An antibody Fv against the RING-H2 finger protein ATL48

The target was ATL48, a RING-H2 finger protein from Acorus gramineus, possibly just one domain of it. The site was mostly loops, with some helix and strand, and mixed hydrophobic and charged side chains. Nothing was measured: all structures and outcomes here were computed predictions.

Target: MENGLSNMELERISVSFFSCESTMTTTMMEDLECAICLENMEIGDQYRVLPICGHWFHDHCIVTWLTKSRTCPLCRASAVAIAIDDIV

Starting Fv: VH: QVQLQQSGPEDVKPGASVKISCKASGYSITKGLIPWNWVKQSPGKGLEWLAHIFYAGDTIYNPSLKSRATLTVDKSSSTVYLELRSLTSEDSSVYYCARTDLLSDPEGMDYWGQGTTVTVSS VL: DIVMTQTPSSLPVSLGDQASISCRSSQSLLSENGDNDLEWYLQKPGQSPKLLIYKASNRFSGVPDRFSGSGSGTDFTLKISRVEAEDLGIYYCFQIYSFPFTFGAGTKLELK

The predicted pose of the binder on its target:
């Protein structure tokens, strides 16, 4: 029974770095919790944004979740976007 | 062991608001993927899922609430609240809180509060 | 909303009987994880509901093995192999496939 994302599927979800040079960083650092670990984002943290729902999490937190589930833990939207090539 | 203790019964008039508490003990509410659910039981209608809230504040509400409900978390006291506004006699029910642990494989609402009776009478 | 239809609404039994309760959903509950997002709860008189079965067929911790769940997609069954007095109450199926989550109307298991 398949439970989570394959390595290829995980690689389609981009990893970003949290930095102080965006207008988001100062406000987001103080108010942003990763809903999985409940720790704030800090400068240099890696994070991912799920492609359909837009929820974000620390990279290691969401990767651990996605080994067991194919959906966002908060809203249950799919974590896998359908590529155009896959449709054809 | 997890225990969920709810606030006591409420007897209120139509149009009022009520705020029901659900306090967790024997367990830290600060673990992230534990949605806290509210379930209504009215006479003759069985059970209705109302809403849930994650510790970080993310919420989902049943549209049947018609925006009359607000869930909140007090992290310092490990307490979840359900506020219901503009009450009518149809809101007279027993309200349960119940938790789900999404990190446990796989779990439903495994711990329930004792229920809070709300009576709306003119 | 997903409609959950339970039958029967009342199930009179004698102690020791086998009991069977049906739950049908208005759409498939088979998730993309490969799990059926269907749970069973029992509410005994004067008590809060209690989880019996998750993912359609898995018994929750401490639930006796006389309880078994089966089914997939839209058609689910809860069976009790030998009804005991502590099994009496109202049984609910519950879907967690999509929001809002919804219960069936309940099946009252009661003595003849």
């Amino acid at each position: 029974m398949e439970n989570g994302l394959s390595n290829m599927e995980l690689e389609r979800i981009s990893v970003s770095f949290f930095s102080c040079e965006s207008t988001m960083t100062t406000t987001m650092m103080e108010d942003l919790e990763c809903a999985i670990c409940l720790e704030n984002m800090e400068i240099g943290d890696q994070y991912r944004v799920l492609p359909i729902c837009g929820h974000w999490f620390h990279d290691h937190c969401i990767v651990t979740w996605l080994t067991k589930s194919r959906t966002c833990p908060l809203c249950r939207a799919s974590a896998v976007a359908i590529a155009i090539d896959d449709i054809v | 062991q997890v225990q969920l203790q709810q606030s006591g019964p409420e007897d209120v008039k139509p149009g009022a608001s009520v705020k029901i508490s659900c306090k967790a003990s024997g367990y830290s509410i600060t673990k992230g993927l534990i949605p806290w659910n509210w379930v209504k039981q009215s006479p003759g209608k069985g059970l209705e899922w109302l809403a849930h809230i994650f510790y970080a504040g993310d919420t989902i509400y049943n549209p049947s609430l018609k925006s009359r409900a607000t869930l909140t978390v007090d992290k310092s006291s490990s307490t979840v609240y359900l506020e219901l506004r503009s009450l009518t006699s149809e809101d007279s029910s027993v309200y349960y809180c119940a938790r789900t642990d999404l990190l446990s494989d796989p779990e439903g609402m495994d711990y329930w509060g004792q229920g809070t009776t709300v009576t709306v009478s003119s | 909303d997903i409609v959950m239809t339970q039958t029967p609404s009342s199930l009179p039994v004698s102690l020791g009987d086998q009991a069977s309760i049906s739950c049908r959903s208005s759409q498939s509950l088979l998730s993309e994880n490969g799990d059926n997002d269907l749970e069973w709860y029992l509410q005994k008189p004067g008590q809060s509901p209690k989880l019996l079965i998750y993912k359609a067929s898995n018994r929750f911790s401490g639930v006796p093995d006389r309880f078994s769940g089966s089914g997939s997609g839209t058609d689910f069954t809860l069976k009790i192999s030998r009804v005991e007095a502590e099994d009496l109450g109202i049984y609910y199926c519950f879907q967690i496939y999509s929001f809002p989550f919804t219960f069936g109307a309940g099946t009252k298991l009661e003595l003849k």

Binder residues are labelled HC (heavy chain) or LC (light chain) and numbered sequentially along each chain; unlabelled residues belong to the target. Each step tested one mutation on the reference, the best design up to that point.

Step 1 was HC F54I, in CDR-H2, where the phenylalanine had packed against L74. The mutant scored far below the reference. The model could no longer place the Fv on the target with confidence. Isoleucine is also hydrophobic, so the size or flat shape of the ring probably mattered.

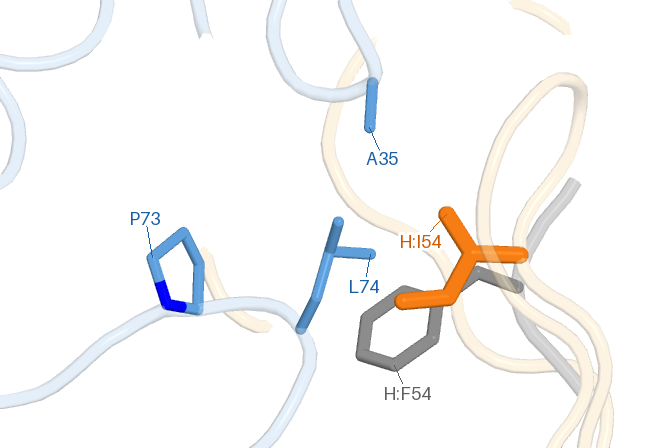
HC F54I beside target A35, P73 and L74, with the old side chain gray, the new one orange and target residues blue. Each close-up shows one of several predicted models, with close polar atoms joined by dashes; some don't hold up in repeat predictions, and the text doesn't count them.

Step 2 tried LC I96V. This CDR-L3 isoleucine hydrogen-bonded to R76 through its backbone. Predicted binding hardly changed. Valine kept the bond, which needs no particular side chain, although LC D37 lost its salt bridge to R76.

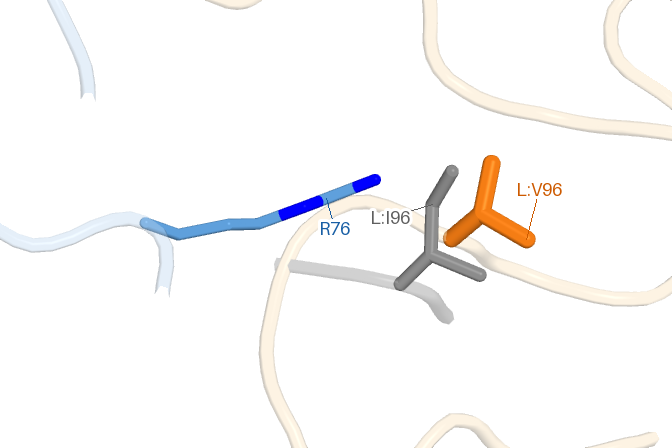
LC I96V with target R76.

In step 3, LC I96T put a polar residue at the same backbone contact with R76. It scored level with the reference. Again the hydrogen bond stayed and the LC D37 salt bridge went, suggesting that a hydroxyl was tolerated here and the bridge was dispensable.

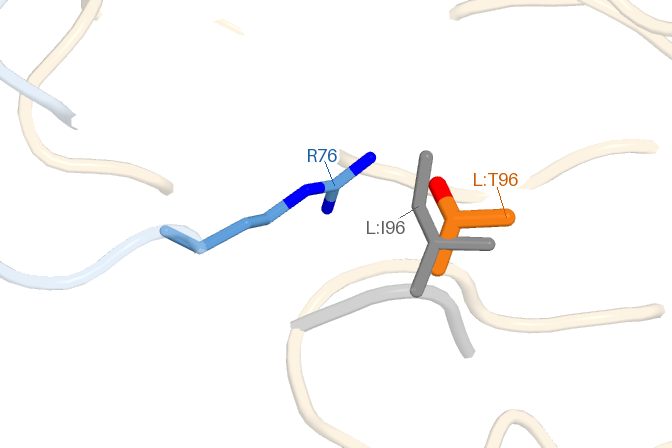
LC I96T with target R76.

Step 4, LC F101L, replaced a CDR-L3 ring that lay against R76. The score was about the same. Leucine made no lasting target contact and the LC D37 salt bridge disappeared, but LC I96 now packed against R76 and HC I60 against C75, perhaps in compensation.

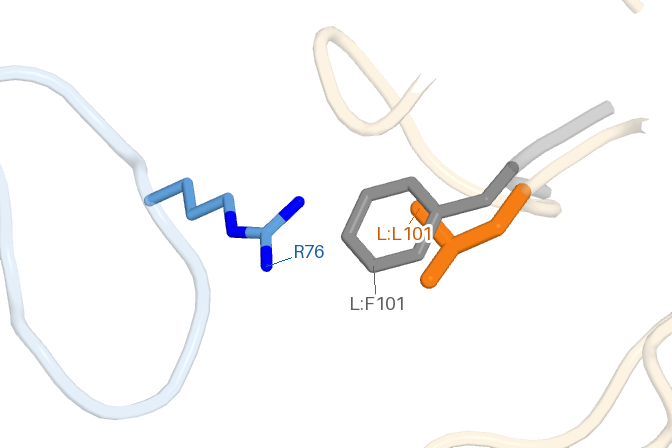
LC F101L with target R76.

Step 5 made LC L30Y in CDR-L1, at a leucine with no persistent target contact. This design was predicted to bind more tightly and became the reference. The tyrosine did not engage the target either, so direct contacts did not explain the gain. It may have steadied the loop carrying LC E32 and LC N33, which did reach the target.

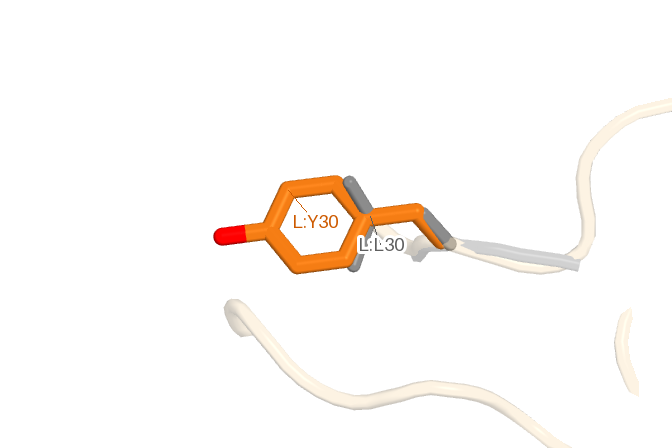
LC L30Y, with no target residue near enough to draw.

Step 6 returned to the backbone contact with R76, with LC I96S. The design scored below the reference. That hydrogen bond survived and the HC L102 backbone gained one to K68, but LC E32 lost a salt bridge to R70. Serine lacks the beta branch shared by isoleucine, valine and threonine, which may have helped hold CDR-L3 in shape.

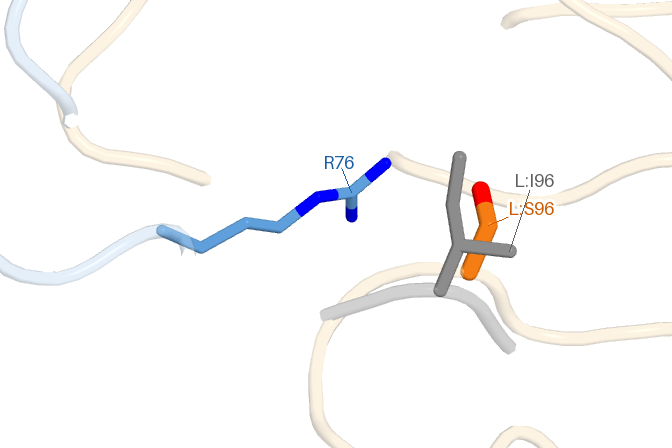
LC I96S with target R76.

For step 7, LC F99W enlarged the CDR-L3 ring resting on C75 and R76. The score barely moved. Tryptophan kept both contacts and added a hydrogen bond to the C75 backbone. There seemed to be room for it, but the extra bond brought no clear benefit.

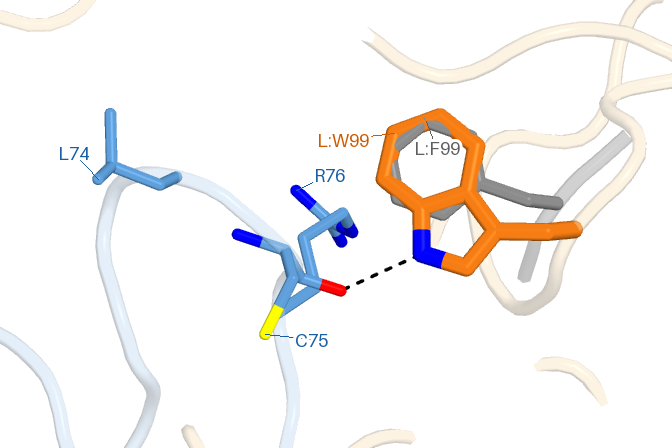
LC F99W with target L74, C75 and R76.

Step 8 was HC L33V, shortening a CDR-H1 leucine that packed against I36, W65 and P73. Binding was predicted to be much weaker. Valine reached only I36, and was probably too short to fill the hydrophobic hollow among the three.

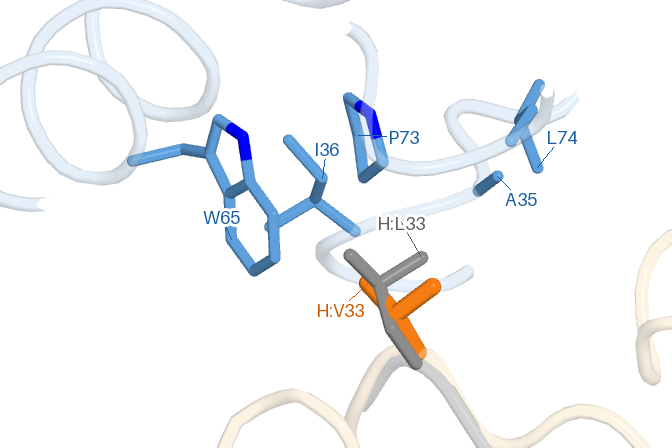
HC L33V with target A35, I36, W65, P73 and L74.

Step 9 introduced LC D35H at a CDR-L1 aspartate that had no regular partner on the target. The mutant tied roughly with the reference. Histidine found no partner either, so the negative charge here apparently mattered little.

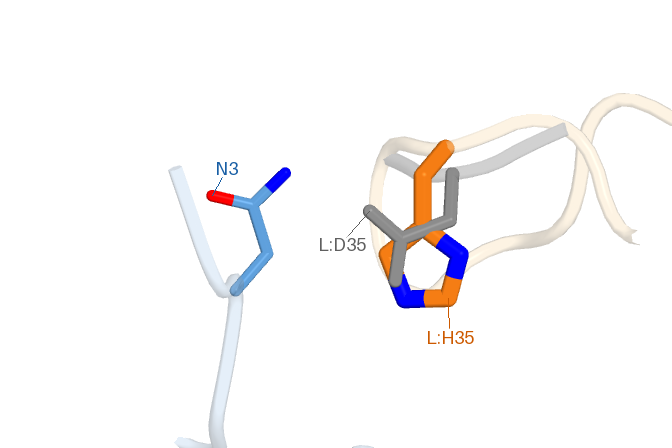
LC D35H with target N3.

In step 10, LC F99L swapped the ring on C75 and R76 for an aliphatic side chain. It was predicted to bind more weakly. Leucine held on to C75 but not R76. Aromatic rings stack well on arginine, so losing that contact was one possible cause.

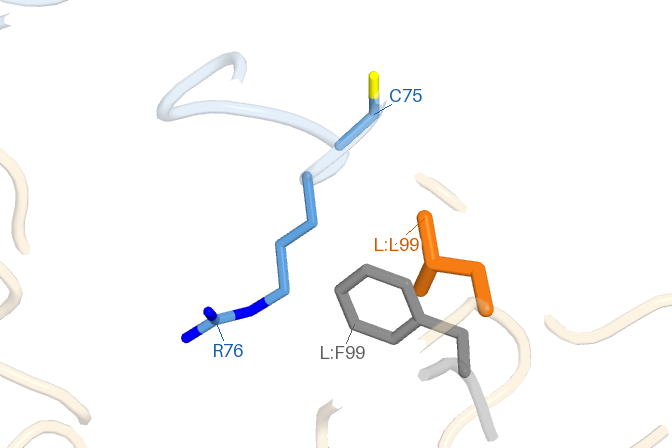
LC F99L with target C75 and R76.

Step 11, HC Y55P, changed a CDR-H2 tyrosine that leaned on L38. The mutant scored above the reference and replaced it, with LC L30Y carried along. Proline still packed against L38, so no new contact accounted for the gain. Its ring restricts the backbone, and may have fixed the loop between HC F54 and HC A56 in a suitable shape.

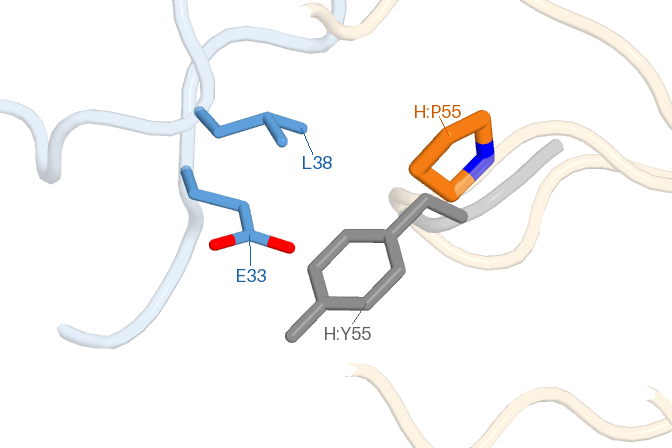
HC Y55P with target E33 and L38.

Step 12 repeated LC I96V on the new reference, where the isoleucine backbone still bonded to R76. No real difference in binding was predicted. As before, valine preserved the hydrogen bond while the LC D37 salt bridge was lost, consistent with a beta-branched residue being enough.

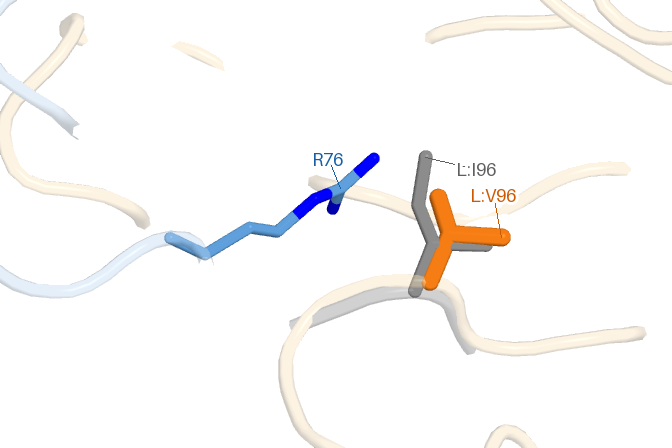
LC I96V with target R76.

Step 13 tested LC N33D in CDR-L1. The asparagine hydrogen-bonded to S69 and the R70 backbone, and through its own backbone to N3. The two designs scored alike. Aspartate kept the bonds to S69 and R70, added packing on S69 and lost N3. Its similar shape likely made it a fair substitute, though its charge earned nothing evident.

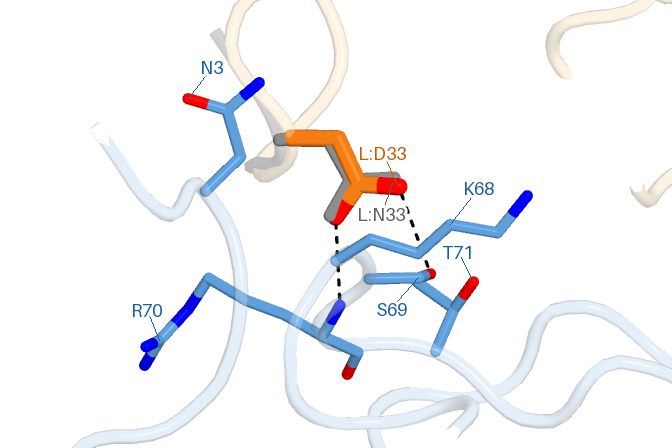
LC N33D with target N3, K68, S69, R70 and T71.

Step 14 was LC F99Q, a polar replacement for the ring on C75 and R76. It scored about as well as the reference. Glutamine only grazed L74 and C75. Since it too gave up R76, that loss alone could not explain the leucine result, and the contacts left the difference unresolved.

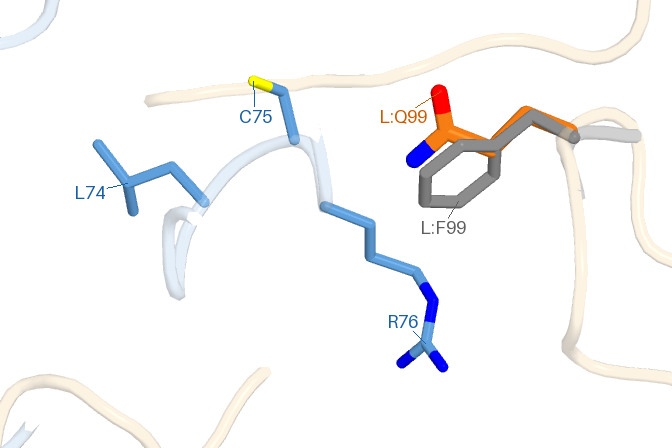
LC F99Q with target L74, C75 and R76.

Step 15 made HC A56Y, at a CDR-H2 alanine nestled against A35. The score fell far below the reference. Tyrosine packed against E33 instead of A35. The ring was probably too bulky for the close approach that a methyl group allowed.

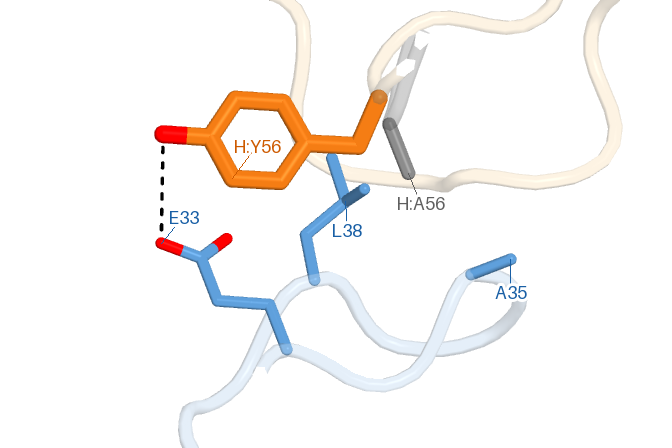
HC A56Y with target E33, A35 and L38.

The best design was the one from step 11, carrying LC L30Y and HC Y55P. It scored far above the start, and its interface was predicted with confidence.

Final Fv: VH: QVQLQQSGPEDVKPGASVKISCKASGYSITKGLIPWNWVKQSPGKGLEWLAHIFPAGDTIYNPSLKSRATLTVDKSSSTVYLELRSLTSEDSSVYYCARTDLLSDPEGMDYWGQGTTVTVSS VL: DIVMTQTPSSLPVSLGDQASISCRSSQSLYSENGDNDLEWYLQKPGQSPKLLIYKASNRFSGVPDRFSGSGSGTDFTLKISRVEAEDLGIYYCFQIYSFPFTFGAGTKLELK

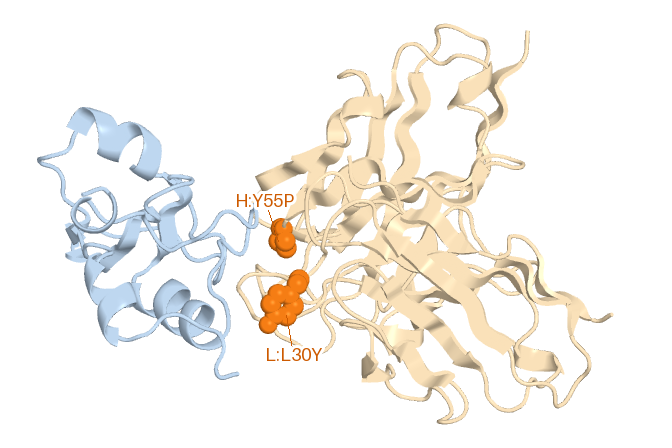
The final complex, with the target pale blue, the binder pale orange and the side chains that differ from the start as orange spheres.

The predictions favored a closely fitted hydrophobic contact from the heavy chain: a leucine at HC 33 spanning I36, W65 and P73, an aromatic ring at HC 54 on L74, and a small residue at HC 56 against A35. Shortening the first, removing the second's ring or enlarging the third caused the largest predicted losses. HC L102 and HC L103 also covered W65, and HC K75 paired with E33, but none of these was varied.

The light chain met the more polar surface around S69, R70 and R76 and was more forgiving. The predictions accepted asparagine or aspartate at LC 33, leucine for the ring at LC 101, a beta-branched residue but not serine at LC 96, and phenylalanine, tryptophan or glutamine but not leucine at LC 99. An extra hydrogen bond did not in itself raise the score. What the predictions rewarded was proline at HC 55 against L38 and tyrosine at LC 30 away from the target, both plausibly supporting loops that already made the contacts.